# Side-chain preferences of a minibinder against a phage beta-sandwich protein

The target is an LtfC/p132/Gp6 beta-sandwich domain-containing protein from an unclassified member of the Caudoviricetes, and the sequence may represent a single domain. Its site combines exposed strand edges, aromatic and aliphatic side chains, and neighboring loops. The binder is a 67-residue miniprotein.

Target sequence: MKVSRAVTLGRRAGRLNLELETGAQFVDALQLQAGPNDPEGVTEGTPLDWPDGTESWIVVTNKASRAEQRWDSIILQSWMRWQVQSDLVDLVSREAWAELWIKYDGAEPILWAEGPVSWT

Starting binder: MNIIEFNFEKLSEEEFEKLIKEAEEKGLSNMLISALQHGLLKLKQTGKSKYYLRFVFPNSKIKVKIR

In silico complex, binder last:
């Protein structure tokens, strides 16, 4: 799909804030769980496996230099997990933009959320 | 902790595909489109058709809101 620059891009992706800390690893995760009233009878809150072939990654772009990093998740069972060494985190500038991407098998990648990096 | 939820009633493959196409044409949320893609793929892989899905971010360094 080709997206026009003039259209609605800022309204389609969710809002992201990616919190980083100088000198520290970035470690975070996302878990898939069942909600209430699952029609297959799965109890609310039960971890669910991601579909086979699912991929997810974060792209961080430094505002001034335009330098870009891609941080892939490891997807195992219900979890997507990131662990990014501090030497890579420290290359991210104070003003940076983050994108959270997801790709299901058989579909094109989709920008799930985007927004600023914040620092602690 | 940050939680994003989607609820889909029991849908066929054709219904999922139609909803995805409509959402794309209307410029709706990519998170909704992604959740529909998820439901369709699970239906194809397992024969199970409906999910009320939770995406849970327990450590809150990745903070996401639907727009």
């Amino acid at each position: 799909m080709k997206v026009s620059r003039a259209v609605t891009l800022g309204r389609r992706a969710g809002r992201l804030n990616l919190e980083l800390e100088t000198g520290a690893q970035f470690v975070d995760a996302l878990q898939l769980q069942a909600g209430p009233n699952d029609p297959e009878g799965v109890t609310e809150g039960t971890p669910l496996d991601w579909p086979d072939g699912t991929e997810s990654w974060i792209v961080v772009t430094n505002k001034a230099s335009r330098a870009e990093q891609r941080w892939d998740s490891i997807i195992l069972q219900s979890w997507m997990r990131w662990q990014v060494q501090s030497d890579l985190v420290d290359l991210v500038s104070r003003e940076a933009w983050a994108e959270l991407w997801i790709k299901y098998d058989g579909a094109e990648p989709i920008l799930w959320a985007e927004g600023p990096v914040s620092w602690t | 902790m940050n939680i994003i939820e989607f609820n889909f009633e029991k849908l066929s493959e054709e219904e999922f595909e139609k909803l995805i196409k409509e959402a794309e044409e209307k410029g709706l949320s990519n998170m909704l489109i992604s959740a529909l893609q998820h439901g369709l793929l699970k239906l194809k892989q397992t024969g199970k058709s409906k999910y009320y899905l939770r995406f849970v971010f327990p450590n809150s360094k990745i903070k996401v809101k639907i727009r």

All structures and binding effects here are computed, not measured. Each round modifies the best design so far, called the reference, and is compared with it. Substituted positions belong to the binder, and the residues they contact belong to the target.

## The binder's strands and flanking helices

Round 1 introduces E24R+N30E+L53V+R54F. In the reference, E24 grazes target R12, N30 hydrogen-bonds to the backbone of R12 and L111, L53 rests on L32, and R54 pairs with Q33 while forming a salt bridge to E44. The variant is predicted to bind far worse and has no reliable pose. Phenylalanine cannot replace the salt bridge, which may contribute, but no single substitution can be blamed.

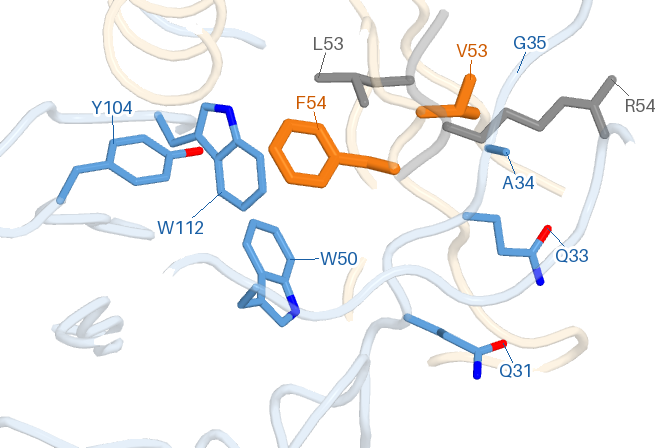
R54F and L53V near target Q31, Q33 and W50, with old side chains in gray, new ones in orange and target residues in blue. The close-ups each come from a single predicted structure, whose polar contacts are dashed; the description keeps to bonds found in a majority of the models.

Round 2 tests R67Q at the binder's C-terminus, where arginine lies against target G14 and the like-charged R15. Predicted binding is essentially unchanged, and the reference stays. Glutamine touches R15 but not G14, so removing the apparent repulsion seems to gain little at this chain end.

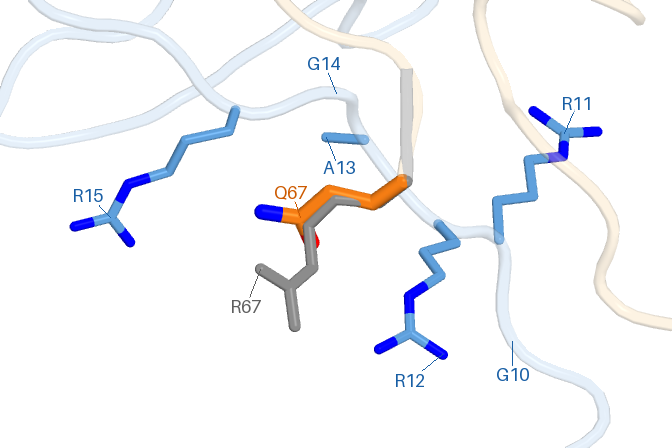
R67Q beside target G14 and R15.

In round 3, V64F replaces a strand 3 valine that contacts target A113. The modelled interface deteriorates. Phenylalanine additionally reaches L100, but binder N59 loses its hydrogen bond to target D28. The ring may be too bulky to sit here without disturbing the adjoining loop.

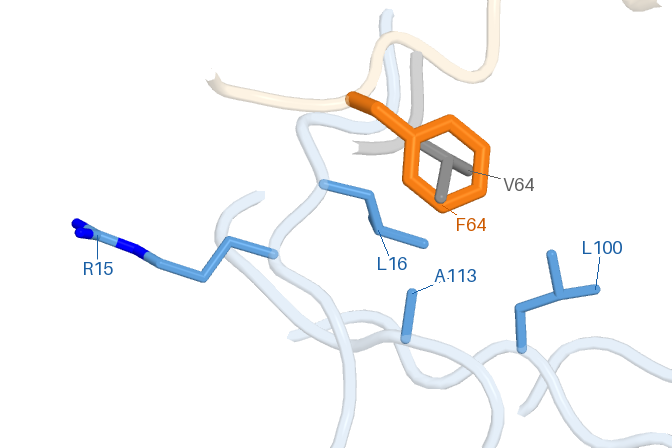
V64F with target L16, L100 and A113.

Round 4 combines Q37W+Q45R+R54Y+R67Q. Q37 leans on target Y104 and Q45 hydrogen-bonds to the D52 backbone, while R54 and R67 contact E44 and R15, respectively. The combination is computed to be strongly unfavorable. W37 retains Y104, R45 finds no lasting partner, and Y54 exchanges the E44 salt bridge for a hydrogen bond. Helix 2 also loses contacts with target I110, D105 and P51. Since R67Q alone is neutral, the cost probably lies among the other substitutions.

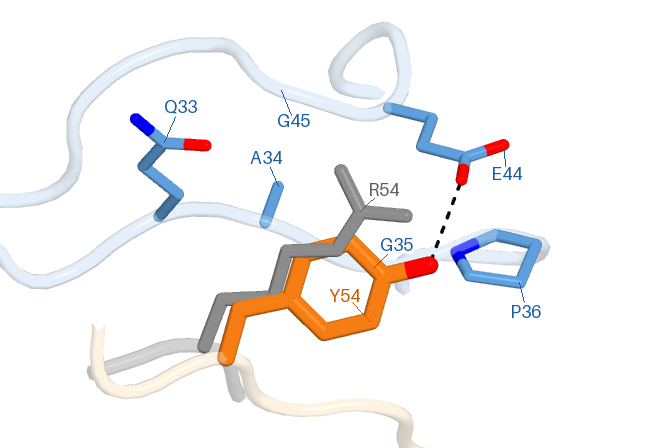
R54Y among target Q33, G35, P36 and E44.

## The strand pairings and their surroundings

Round 5 makes G27E+Y52M+K61I+I62V. G27 only brushes target R12, Y52 pairs with G35 and covers P36, K61 bonds through its backbone to E19 and D28, and I62 nestles against F26, D28 and W82. This variant underperforms badly in silico, with no convincing placement on the target. Losing the tyrosine ring and shortening the isoleucine could weaken the packing beside both pairings.

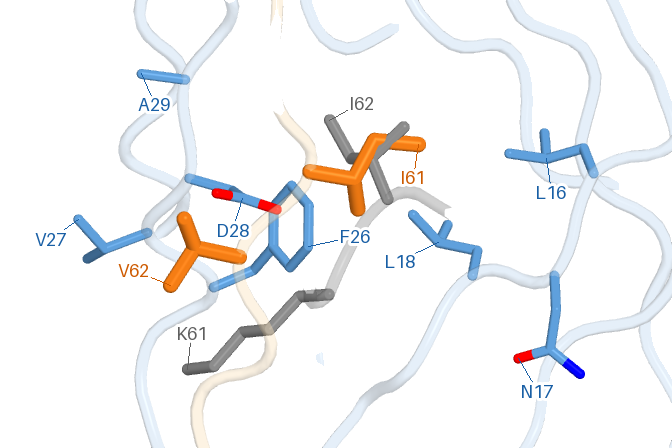
K61I and I62V overlaid on the reference pose, near target N17, F26 and D28.

Round 6 brings I33F+L53R+V56I+K61Y. I33 touches target I110, L53 touches L32, V56 pairs with Q31, and K61 lies by E19, F26 and D28. Binding is predicted to be much worse, and the complex cannot be modelled with confidence. A charged arginine beside the nonpolar L32 is one plausible, unisolated cause.

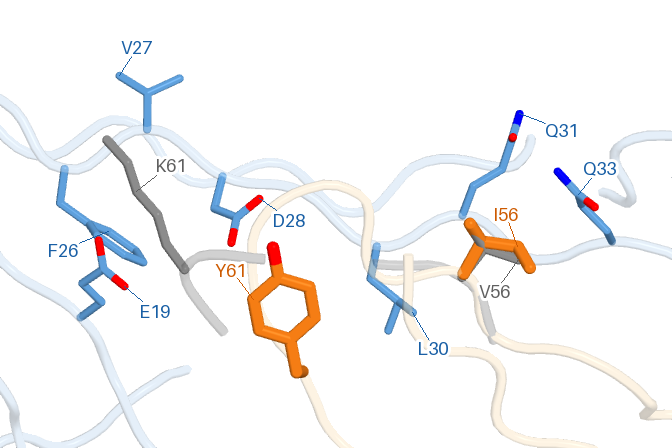
K61Y and V56I overlaid on the reference pose, near target E19, D28 and Q31.

The substitutions of round 7 are N30R+S34Y+K50Y+V64E. N30 sits against target R12 and I110, S34 hydrogen-bonds to W112, K50 meets P39, and V64 meets A113. Together the changes are expected to hurt severely, and no dependable pose emerges. The larger residues may crowd helix 2, while glutamate places a charge on a nonpolar surface.

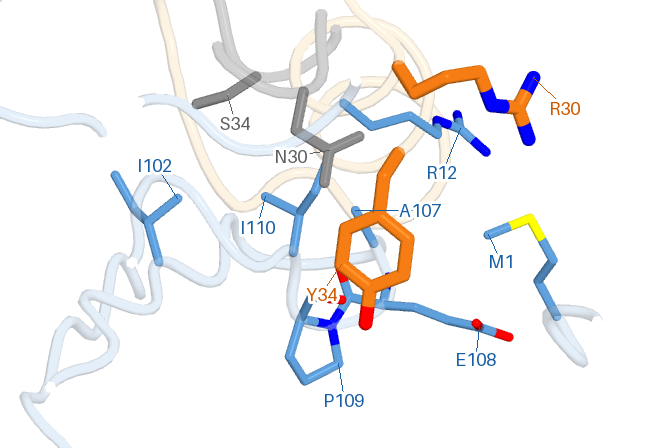
N30R and S34Y overlaid on the reference pose, near target R12, I102 and I110.

Round 8 applies S29D+Q37D+V56A+P58F. S29 skims target R12, Q37 contacts Y104, V56 pairs with Q31 and touches Q33, and P58 rests on W79. The modelled interface deteriorates sharply, leaving the binding geometry uncertain. Alanine favors strands less than valine, and replacing proline may reshape the loop, but both explanations remain conjecture.

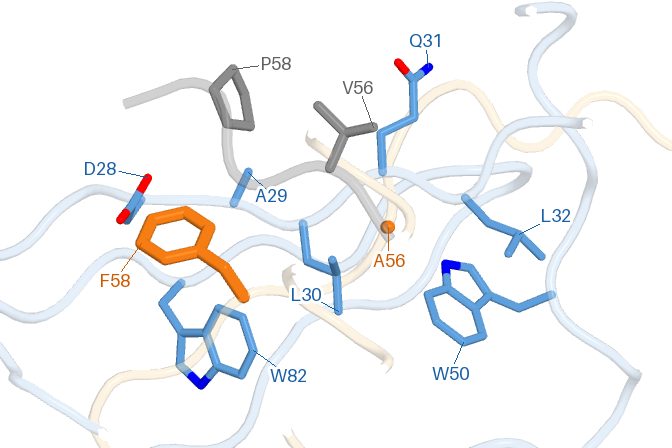
P58F and V56A overlaid on the reference pose, near target D28, L30 and Q31.

## The surface around target W112 and P51

Round 9 tests F57Y, adding a hydroxyl to a ring that lies against target L30 and W112. The variant is predicted to bind worse, although tyrosine keeps both contacts. A hydroxyl is costly to bury without a hydrogen-bond partner, and this hydrophobic patch apparently offers none.

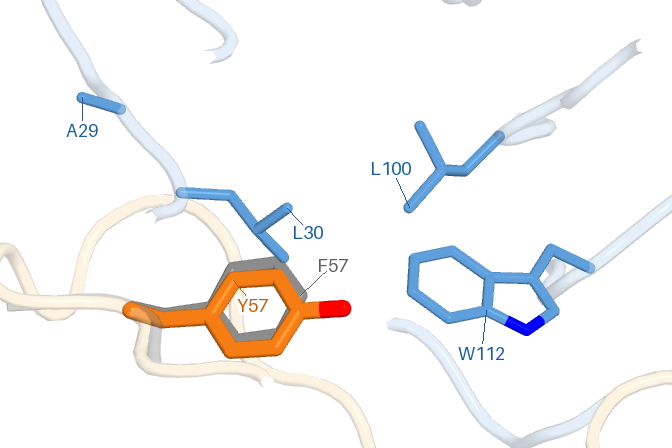
F57Y among target L30, L100 and W112.

In round 10, L41M alters a helix 2 leucine touching target P51, Y104 and D105. The computed effect is about neutral, so leucine is retained. Methionine keeps P51 and D105 but loses Y104, suggesting that either nonpolar side chain can serve here.

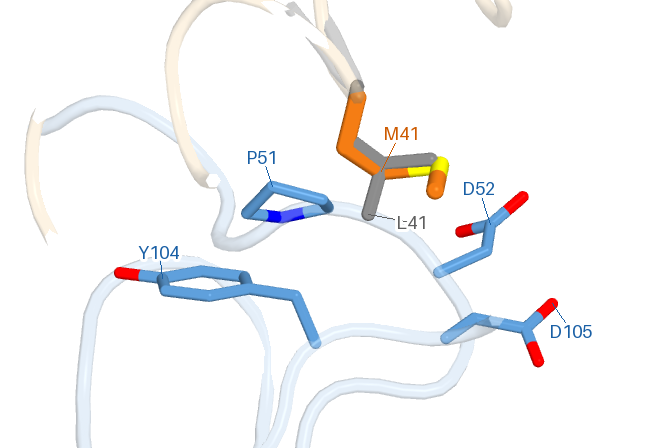
L41M beside target P51, Y104 and D105.

Round 11 introduces L28E+Q45S+L53Y+K63R. L28 is marginally in contact with target R12, Q45 bonds to the D52 backbone, L53 lies on L32, and K63 pairs with N17 and forms a salt bridge to E19. The set is computed to be highly unfavorable. The pose shifts, E28 and S45 have no persistent partners, and Y53 meets W112 instead of L32. R63 preserves the pairing and salt bridge, making the other changes likelier causes.

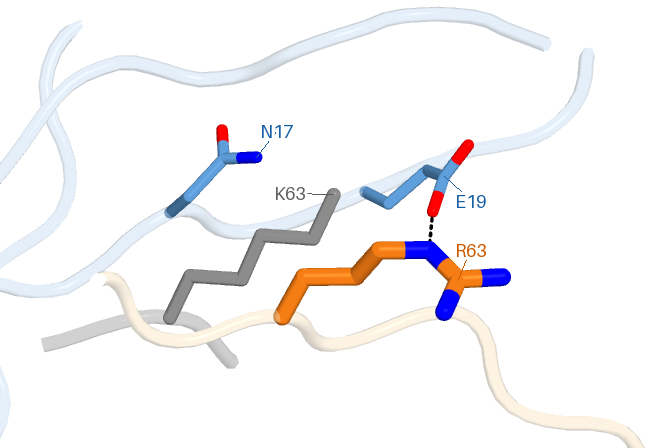
K63R with target N17 and E19.

Round 12 makes M31I in helix 2, where methionine spans target G14 and W112. The variant outperforms the reference in silico and replaces it. Isoleucine keeps only W112, and binder K61 and R67 lose contact with target F26 and R15, respectively. These losses do not explain the gain, though a compact, less flexible side chain may fit the tryptophan better.

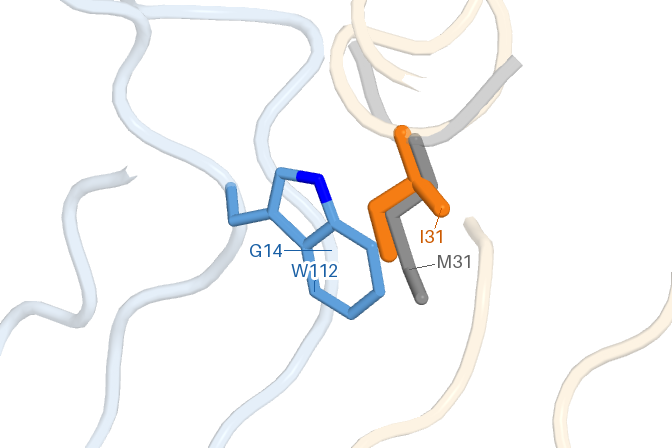
M31I beside target G14 and W112.

## The loops, helix 2 and the outer strands

Round 13 tests Y51F, removing the hydroxyl from a binder loop residue that touches target P39. Predicted binding is far worse. F51 makes no sustained contact, and binder S34 and F57 lose their packing against target W112 and L100, respectively. The loop may sit differently, but the contacts do not readily account for so large an effect.

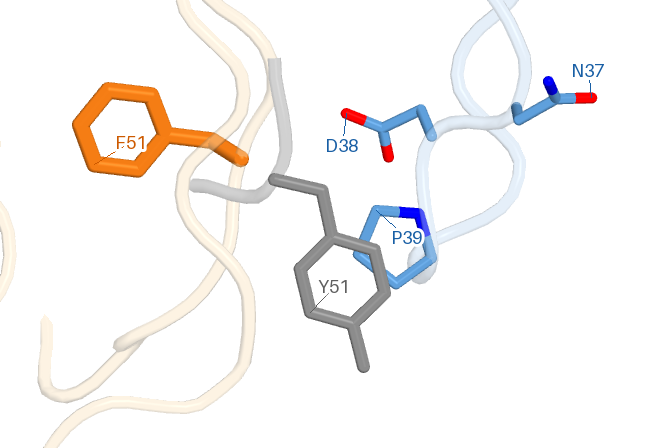
Y51F near target N37, D38 and P39.

Round 14 combines I31S+I33L+S34L+Q45K. I31 and S34 both contact target W112, the serine also by a hydrogen bond, while I33 touches I110 and Q45 bonds to the D52 backbone. The changes are expected to hurt. S31 now hydrogen-bonds to W112, L33 keeps I110, L34 spreads over I102, Y104, I110 and W112, and K45 forms a salt bridge with D52. Binder L41 and K42, however, lose target D105 and P51. Reversing the nonpolar and polar roles of positions 31 and 34 may seat the helix less well.

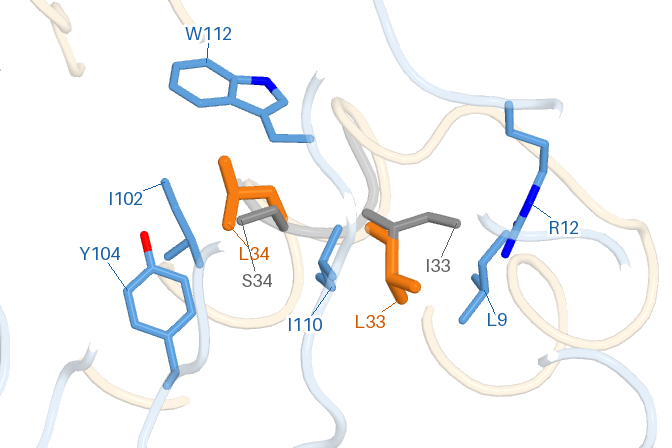
S34L and I33L among target I102, Y104, I110 and W112.

In round 15, E5D shortens a strand 1 residue with no regular target contact. The variant underperforms in silico. D5 is likewise unengaged, and the S34 and F57 packing lost in round 13 is lost again. The effect is presumably indirect, perhaps reflecting aspartate's poor suitability for strands.

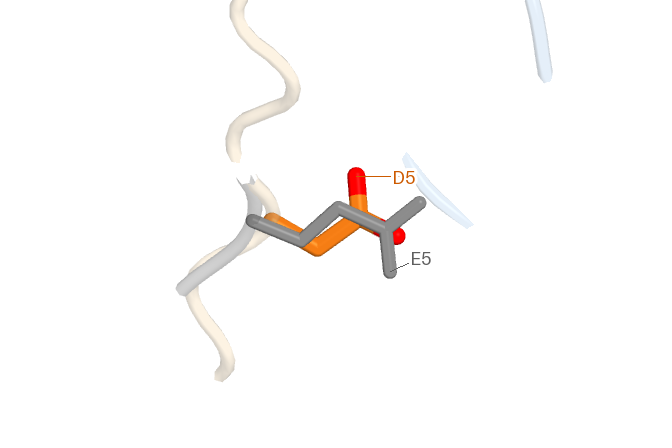
E5D, with no target residue close enough to be drawn.

Round 16 makes Q37K+H38T+Q45E+Y51F. Q37 touches target Y104, and H38 hydrogen-bonds to Y104 amid L32, W50 and P51. Q45 bonds to the D52 backbone, and Y51 touches P39. The modelled interface improves, and this design becomes the reference.

K37 reaches both Y104 and I110. T38 gives up W50 but keeps L32, P51 and the Y104 hydrogen bond, while the unchanged binder S34 gains hydrogen bonds to Y104. E45 retains the backbone bond despite sharing D52's charge, and F51 lies along N37, D38 and P39. A smaller residue at 38 may let the helix settle against Y104, but no substitution can be credited individually. Y51F, strongly unfavorable alone, evidently depends on its context.

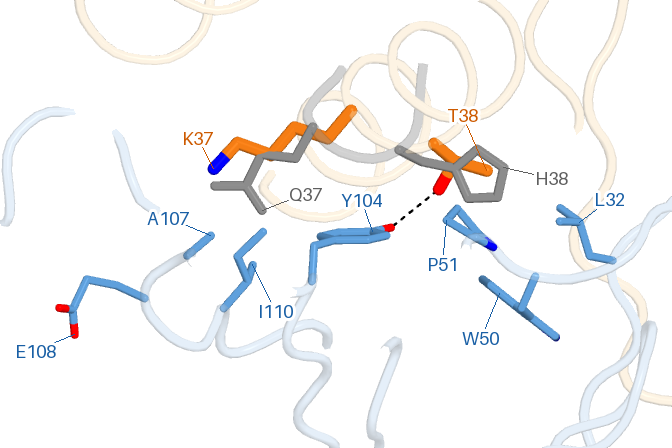
H38T and Q37K among target L32, P51, Y104 and I110.

Round 17 introduces I33T+K61H+I62R+V64F. I33 now has no stable contact, K61 bonds to target E19 and D28, I62 lies against F26, D28 and W82, and V64 touches W112 and A113. The variant is predicted to bind worse and is not retained. T33 just reaches I110, H61 disengages, R62 leaves the aromatic patch for a salt bridge with E19, and F64 moves to L16, D28 and L100. The new contacts seem not to repay the lost backbone bonds and hydrophobic packing.

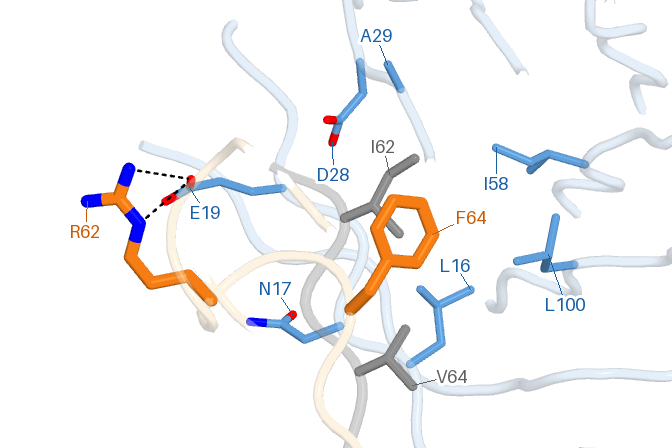
V64F and I62R near target L16, E19, D28 and L100.

## The interface as a whole

The best design is that of round 16, carrying M31I+Q37K+H38T+Q45E+Y51F. It is predicted to bind better than the starting design, with a confidently modelled interface.

Final binder: MNIIEFNFEKLSEEEFEKLIKEAEEKGLSNILISALKTGLLKLKETGKSKFYLRFVFPNSKIKVKIR

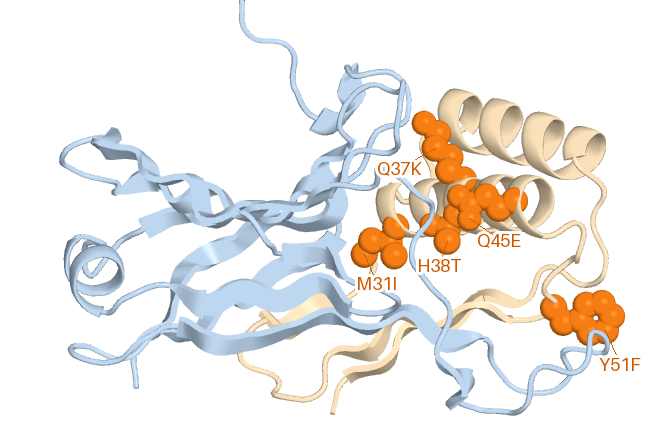
The final complex, with the target in pale blue, the binder in pale orange and side chains that differ from the start as orange spheres.

The predictions favor a binder that pairs with the target's strand edges: binder positions 52, 54 and 56 with target G35, Q33 and Q31, and positions 61, 63 and 65 with E19, N17 and R15. Binder R54 and K63 add salt bridges to target E44 and E19, though neither is tested alone. The hydrophobic surface around target L30, L32 and W112 is best met by binder F55, F57 and compact aliphatic residues at 31 and 64, with I62 covering target F26 and W82.

On helix 2, the favored arrangement has N30 bonding to the target backbone and small hydroxyl-bearing residues at 34 and 38 facing target Y104, alongside K37. Position 41 accepts leucine or methionine, and 67 accepts arginine or glutamine. E45 and F51 are supported only within their combination. The predictions argue against a hydroxyl on the ring at 57, phenylalanine at 64, aspartate at 5 and Y51F alone. More tentatively, they discourage placing charges against the target's nonpolar patches.